# Fitting a helical minibinder to an Acidobacteriota toxin

The site on this Acidobacteriota toxin poses a mixed chemical problem. Its helices and a short strand put aliphatic and aromatic side chains right beside charged and polar ones, so a binder has to cover nonpolar surface while accommodating neighbours that would otherwise sit comfortably in water.

Target sequence: MANSYKITEFAVSDLKEIWEYIAEFNSESASRTINELTEKFHLLANNPMLGRTEHDYIIGLRSFPYKKYVIYYFPTENGVEIYRVFHGARNIEDSFEDYFEGLKS

Starting binder, 69 residues: NPRRRMSREEIESLQRRMADIMRRAGNADPSLLEEARRLLEEARRAGDDKIARKAAFYVDLIENQLRNQ

Computed backbone of the complex, before any changes:
Amino acid sequence: MANSYKITEFAVSDLKEIWEYIAEFNSESASRTINELTEKFHLLANNPMLGRTEHDYIIGLRSFPYKKYVIYYFPTENGVEIYRVFHGARNIEDSFEDYFEGLKS
Amino acid sequence: NPRRRMSREEIESLQRRMADIMRRAGNADPSLLEEARRLLEEARRAGDDKIARKAAFYVDLIENQLRNQ
Repeated sequence: MANSYKITEFAVSDLKEIWEYIAEFNSESASRTINELTEKFHLLANNPMLGRTEHDYIIGLRSFPYKKYVIYYFPTENGVEIYRVFHGARNIEDSFEDYFEGLKS
Repeated sequence: NPRRRMSREEIESLQRRMADIMRRAGNADPSLLEEARRLLEEARRAGDDKIARKAAFYVDLIENQLRNQ
């Protein structure tokens, strides 16, 4: 019985931006960073409650810091869904405005 | 200029395939990895550095997903 992760289009775009930034300086480092992040996605899929709850921003949302990144995800029946991967952990309210705008429409 | 240019149709085909890969990359399977690798190779042969860079990212991401599952 295997848990798995899925990555939202928002998080794929976040990962692409991270990869592209690093790859301008070192393509091997860019690939390693993606590998490290996806290893954390796998860890979270098997341990969905590791992250801190973030209900105040989005019901069911959790966050998990790794190095200079914060992984935002939702637990699912079969693992997790990776929602966003942000650099740093400062003020996330502005970062989630697009999500709230999408729910209103 | 003896340099071969990609046709508009060729560029549009690469872009459509990239968009499809992007939509599916978050829940990948082995056939998507093959598609991403072909796109990368085609973009490199065509000299389209922007598409090749994006395709390389998707190859990395999809490979990692399949390795973890």

All structures and binding outcomes here come from computational prediction rather than measurement.

The starting binder lays its third helix across the target, from Trp19 at one end to Tyr5 and His42 at the other. In the loop after its first helix, Gly26 makes a backbone hydrogen bond with the target's Ile7. Each design is made from, and compared with, the best one so far, which I call the parent. Changes carry forward only when they improve on it.

## The third helix and its neighbours

We begin with F57L and R67S. The binder's Phe57 lies against Val12, Leu15, Lys16 and Trp19 of the target, while its Arg67 hydrogen-bonds to the target's Asn35. The pair is expected to weaken binding greatly. No reliable pose emerges, so there are no new contacts to read. Leucine may cover too little of the patch under the ring, but the loss of the arginine could also contribute.

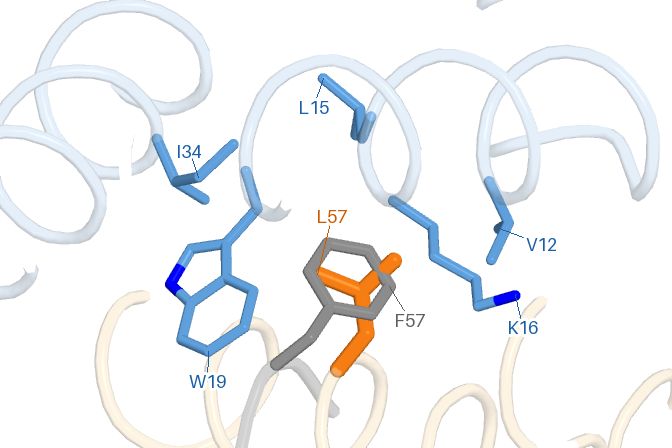
F57L near target Val12, Leu15, Lys16 and Trp19, with the old side chain gray, the new one orange and target residues blue. Each close-up shows one of several predicted models, with close polar atoms joined by dashes; the text follows the consensus of the predictions, so the two can differ.

M22H changes a methionine in the first helix that only grazes the target's Ser13. Predicted affinity rises sharply, and this design becomes the parent. His22 rests against the target's Glu9, Val12 and Ser13 and hydrogen-bonds to the serine. Imidazole offers both a flat face and polar nitrogens, which probably suits this half-polar surface. Elsewhere, binder Ala25 reaches Val12 and Arg53 reaches Trp19, although Asn68 loses its hydrogen bond to the backbone of target Thr38.

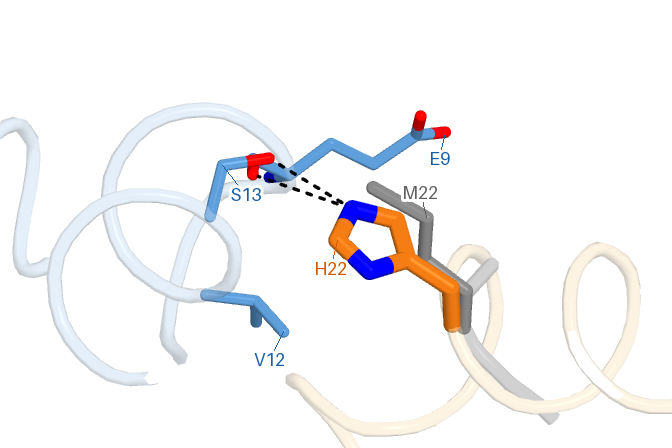
M22H beside target Glu9, Val12 and Ser13.

F57I, made alone, replaces the ring lying on the target's Val12, Leu15, Lys16 and Trp19. The variant is predicted to perform far worse than the parent, and it finds no dependable pose. Isoleucine is just as greasy, so hydrophobicity is evidently not enough. I infer that the patch needs the breadth and flatness of the ring.

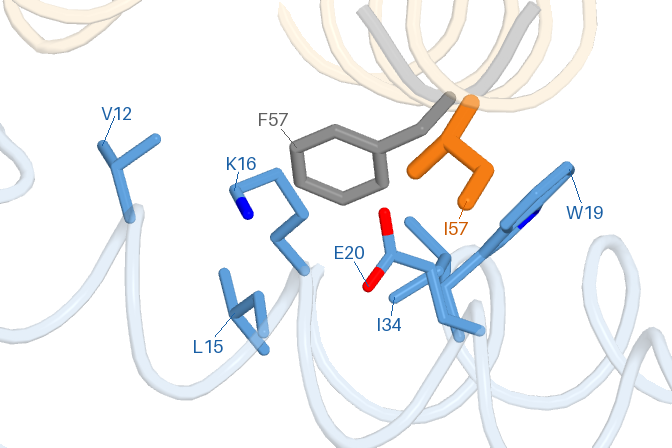
F57I, laid onto the parent's pose, among target Val12, Leu15, Lys16 and Trp19.

Next come S31E and K54E. The binder's Ser31, in its second helix, has no stable contact with the target, and its Lys54 just brushes the target's Glu20. With these changes, modelled binding gets better, and both pass into the new parent. Glu31 still makes no lasting contact, while Glu54 lies along the target's Lys16 and forms a salt bridge with it. That bridge is the likelier source of the gain, though the changes are not tested separately. It comes with a like charge close to Glu20, and binder Gln65 loses touch with target Ile7.

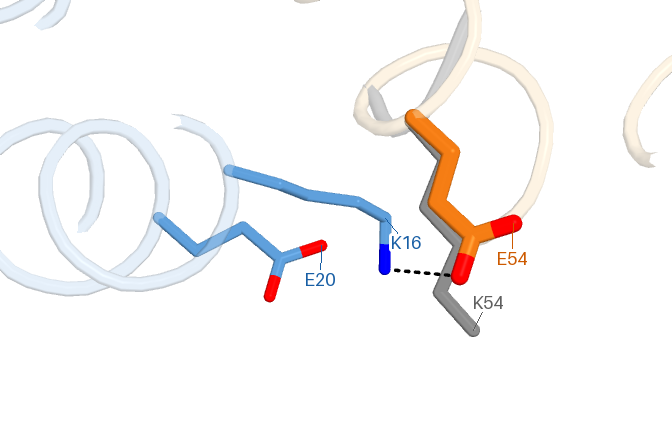
K54E with target Lys16 and Glu20.

A56Y and Y58W enlarge the residues on either side of Phe57. Ala56 sits on the target's Trp19, and Tyr58 lightly touches its Val12 and Lys16. These changes are expected to weaken binding severely. Trp58 does settle on Val12 and Lys16, and Gln65 regains Ile7, but Tyr56 only skims the target's Trp19 and Ser31. Meanwhile Phe57 loses Val12, binder Asp60 loses its hydrogen bond to Trp19, and binder Arg23 leaves target Glu9. The added bulk, from either change or both, seems to unseat the helix.

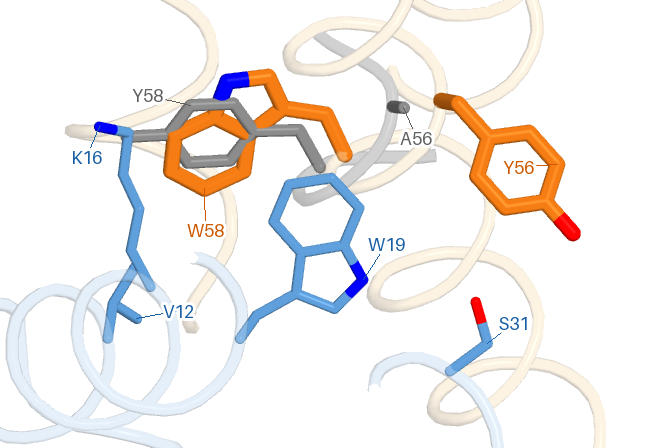
Y58W and A56Y with target Val12, Lys16, Trp19 and Ser31.

The next design combines F57I with L61Q. In this parent Phe57 touches target Ile34 as well as its usual partners, and Leu61, a turn along, rests on target Val12. Predicted affinity falls steeply, and the complex has no well-defined pose. F57I was already damaging alone, so we learn little about glutamine at 61.

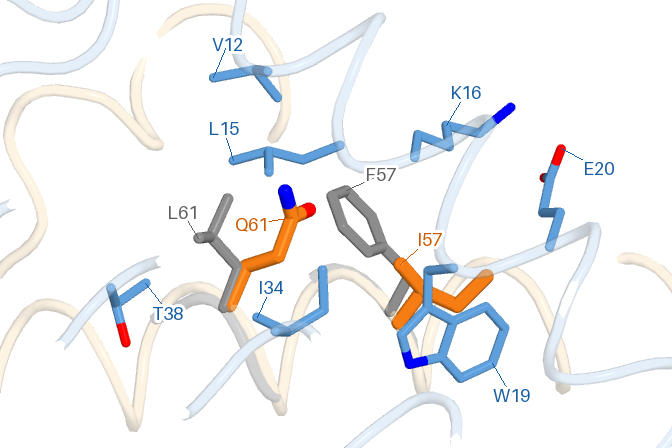
F57I and L61Q, laid onto the parent's pose, near target Val12, Leu15, Trp19 and Ile34.

## The flanks of the interface

A25G and D60H alter opposite sides of the contact. Ala25 touches the target's Val12, and Asp60 hydrogen-bonds to its Trp19 and Ser31. In the prediction, this variant performs worse than the parent. Gly25 makes no persistent contact, and His60 leans on Ser31 without either hydrogen bond. Binder Leu61 gains Ile7 and Asn64 trades packing on target Asn35 for hydrogen bonds to Asn35 and Thr38, but Phe57 loses Val12 and Arg23 loses Glu9. Poorer coverage of Val12 may be the cost, although I cannot assign it to one change.

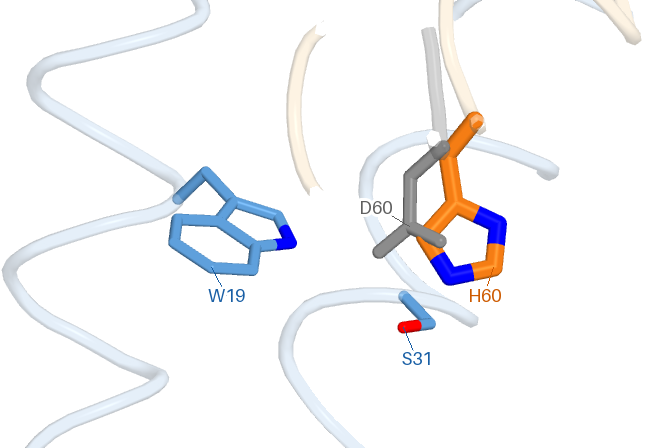
D60H beside target Trp19 and Ser31.

D49E lengthens an acidic side chain in the third helix that has no regular partner on the target. Computed binding stays about where it was. Glu49 finds no partner either, and the same charge away from the interface presumably makes little difference.

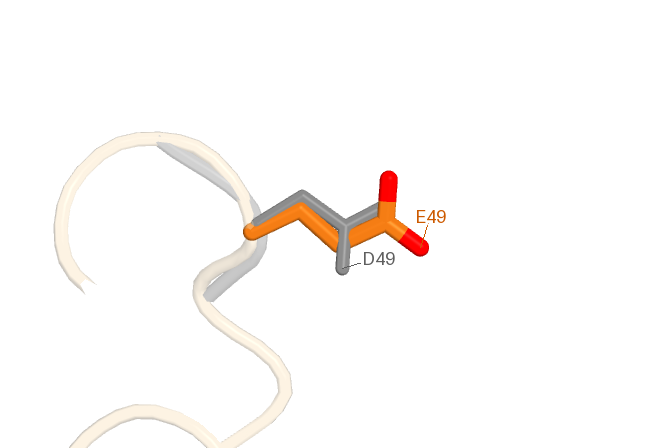
D49E, with no target residue close enough to be drawn.

## Along the face of the third helix

F57N and L61G replace the ring spanning the target's Val12, Leu15, Lys16, Trp19 and Ile34, and the leucine on Val12. They are expected to weaken binding drastically. The model gives no credible placement for the binder. A small amide and a glycine probably leave too little nonpolar surface, and glycine may also loosen the helix.

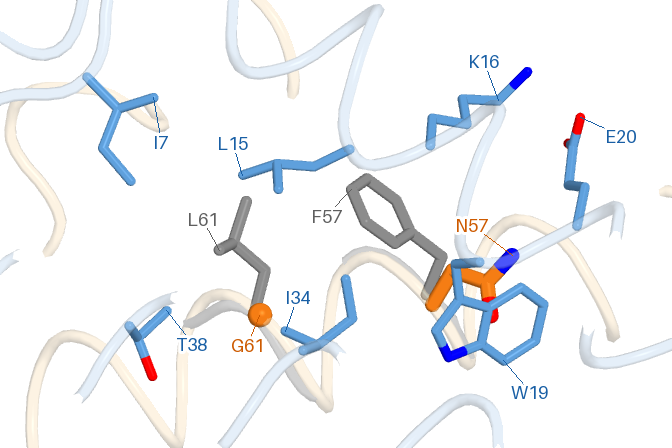
F57N and L61G, laid onto the parent's pose, near target Leu15, Lys16, Trp19 and Ile34.

A56V and N64S change the alanine on the target's Trp19 and the asparagine against its Asn35 and Thr38. Predicted affinity rises, and the design takes over as parent. Val56 stays on Trp19, Ser64 keeps both neighbours and adds a hydrogen bond to Thr38, and Gln65 recovers Ile7. Valine may fill the space by the indole without the crowding suspected for tyrosine, and serine may let the helix sit closer. Either could account for the gain.

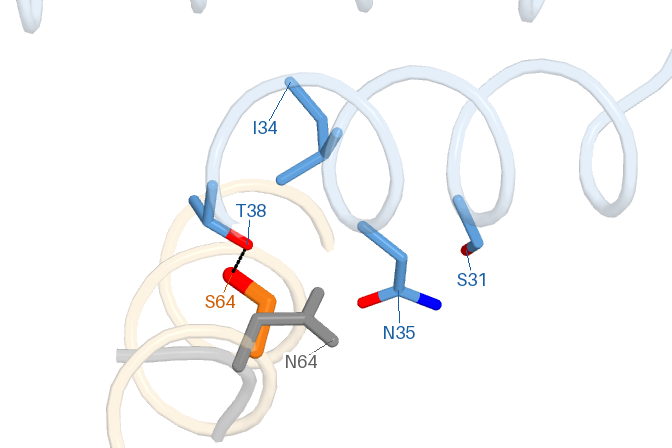
N64S with target Ser31, Ile34, Asn35 and Thr38.

R53F replaces an arginine that now makes only glancing contact with the target's Trp19. The variant is predicted to perform on par with the parent. Phe53 spreads over the target's Trp19, Glu20 and Ala23, while Asp60 loses its hydrogen bond to target Ser31. Extra packing at this rim apparently buys little.

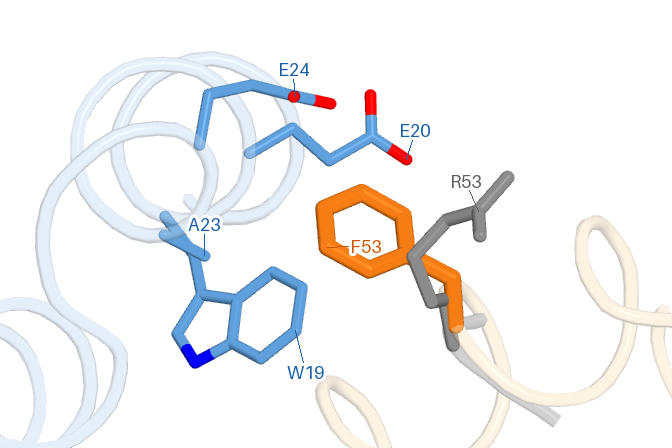
R53F near target Trp19, Glu20, Ala23 and Glu24.

Q65A trims a glutamine that lies on the target's Tyr5 and Ile7. Modelled binding stays essentially unchanged. Ala65 hydrogen-bonds to Tyr5 through its backbone, and the binder's tail rearranges: Asn68 gives up packing on target His42 for hydrogen bonds to Asn35, and the backbone of Gln69 bonds to His42. This end seems to have alternative arrangements of similar worth.

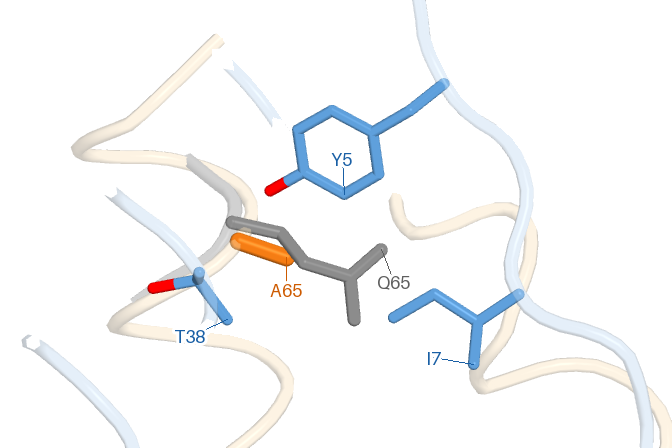
Q65A with target Tyr5, Ile7 and Thr38.

S64G removes the side chain that touches the target's Asn35 and Thr38 and hydrogen-bonds to the threonine. It is expected to leave binding much as it is. Gly64 barely reaches Tyr5, Asn35 or Thr38, so the serine's hydrogen bond looks dispensable. If N64S helped earlier, its smaller size may have mattered more than its hydroxyl.

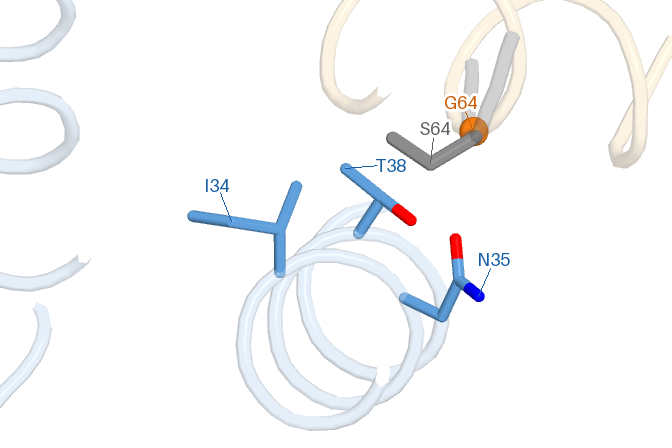
S64G beside target Ile34, Asn35 and Thr38.

## Beside the target's strand

A25G is now paired with Q65E. Ala25 rests on the target's Val12, and Gln65 on its Tyr5 and Ile7. Predicted affinity drops a long way. Gly25 makes a backbone hydrogen bond to target Ser4, and Glu65 hardly touches Tyr5. His22 shifts to Ile7, losing Val12 and all contact with Ser13, so the first helix appears to have slipped. Both designs containing A25G fare worse, which casts suspicion on the glycine. Still, a charge beside Tyr5 and Ile7 could be costly even where alanine is tolerated.

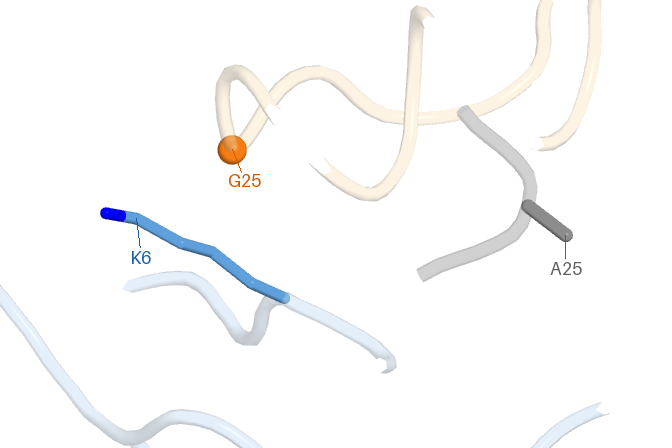
A25G near target Lys6, with the old binder laid onto the new pose.

## Around the target's Lys16 and Trp19

F57G removes the whole side chain lying on the target's Val12, Leu15, Lys16 and Trp19. This variant is predicted to perform far worse than the parent. Gly57 holds no consistent contact, Glu54 loses its packing and salt bridge with Lys16, and Leu61 comes off Val12. The ring seems to position its neighbours as well as supplying its own contacts.

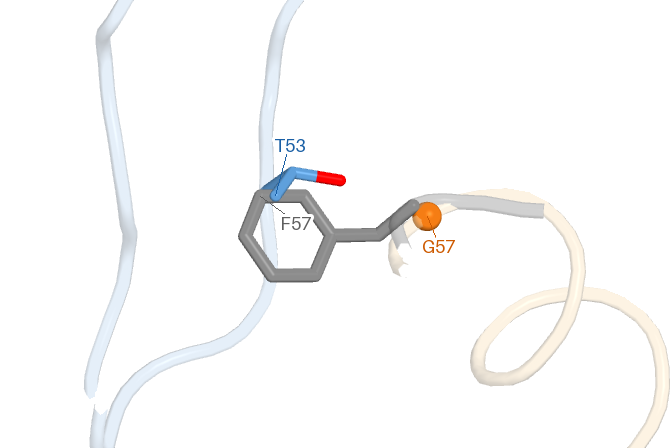
F57G near target Thr53, with the old binder laid onto the new pose.

R53E and D60E change the arginine grazing the target's Trp19 and the aspartate that hydrogen-bonds to its Trp19 and Ser31. Computed binding stays roughly level. Both glutamates lie against Trp19, and Glu60 keeps both hydrogen bonds. Ser64 gains a bond to Asn35 and Glu54 is no longer close to Glu20, but Leu61 loses Ile34. This edge appears to absorb both a charge reversal and a longer acid.

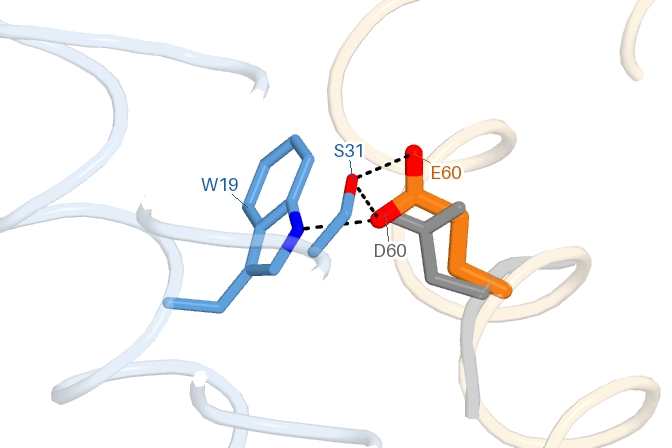
D60E with target Trp19 and Ser31.

E54M and L61E replace the glutamate bridging to the target's Lys16 and the leucine on its Val12 and Ile34. The pair is expected to weaken binding greatly, and no trustworthy pose results. Methionine cannot form the salt bridge, and glutamate would put a charge against nonpolar side chains. I suspect the latter more, since binders lacking the bridge have docked before, but neither change is isolated.

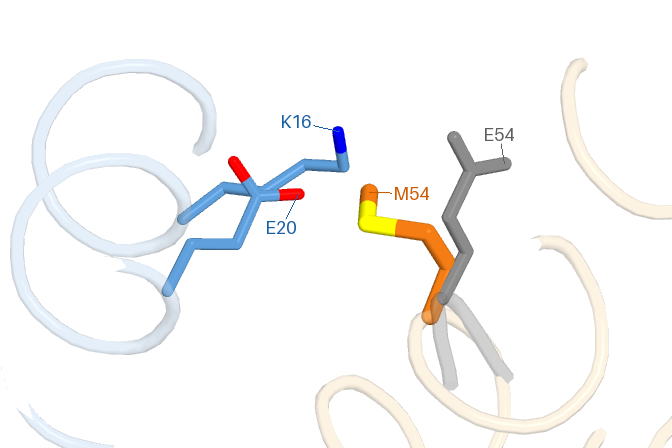
E54M, laid onto the parent's pose, near target Lys16 and Glu20.

D60A takes away the carboxylate that hydrogen-bonds to the target's Trp19 and Ser31. Predicted affinity stays about level. Ala60 only brushes Trp19, Ser31 and Ile34. Those hydrogen bonds may barely repay the cost of stripping water from the acid. Their loss is therefore an unlikely explanation for the earlier decline with A25G and D60H, which points instead to the glycine or to the bulk of histidine.

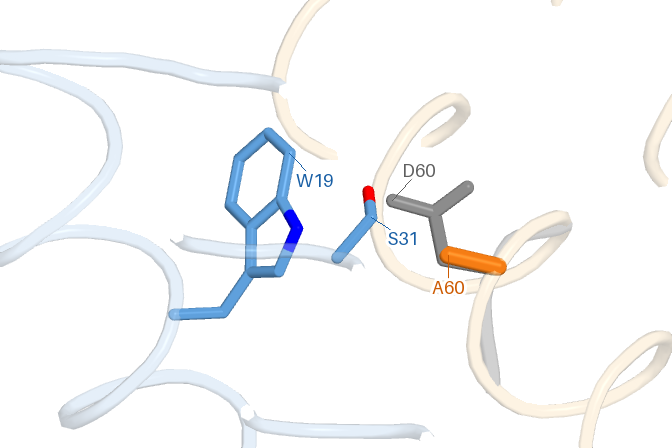
D60A beside target Trp19 and Ser31.

## What this target wants

The best design overall carries M22H, S31E, K54E, A56V and N64S. It is predicted to bind far better than the starting binder, and its interface is modelled with confidence.

Final binder: NPRRRMSREEIESLQRRMADIHRRAGNADPELLEEARRLLEEARRAGDDKIAREAVFYVDLIESQLRNQ

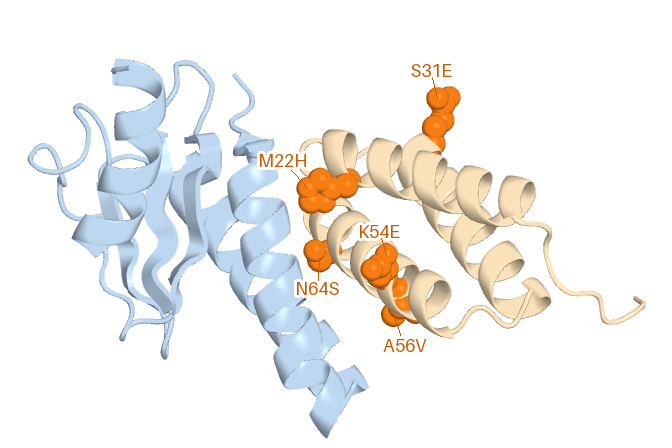
The whole final complex, target pale blue and binder pale orange, with side chains that differ from the start as orange spheres.

Above all, the predictions favor a broad aromatic side chain at binder position 57, covering the target's Val12, Leu15, Lys16 and Trp19. Every design that replaces this phenylalanine fares far worse, though no other aromatic is tried. They also favor histidine at 22, where it packs on the target's Val12 and hydrogen-bonds to its Ser13. This is the only improvement traced to a single change.

With less certainty, since the evidence comes from paired changes, they favor nonpolar residues around that core: binder Ala25 on Val12, Leu61 on Val12 and Ile34, and a compact Val56 on Trp19. An acid at 54 suits the target's Lys16, and a small residue at 64 suits its Asn35 and Thr38. The final binder also keeps the Gly26 backbone bond to target Ile7 and the Arg67 bond to target Asn35, neither of which is tested alone.

Binder positions 49, 53, 60 and 65 each accept some substitutions, and adding contacts there brings no evident predicted gain. The predictions argue against shrinking Phe57, flanking it with large rings at both 56 and 58, putting glycine at 25, or bringing charge into the nonpolar contact at 61.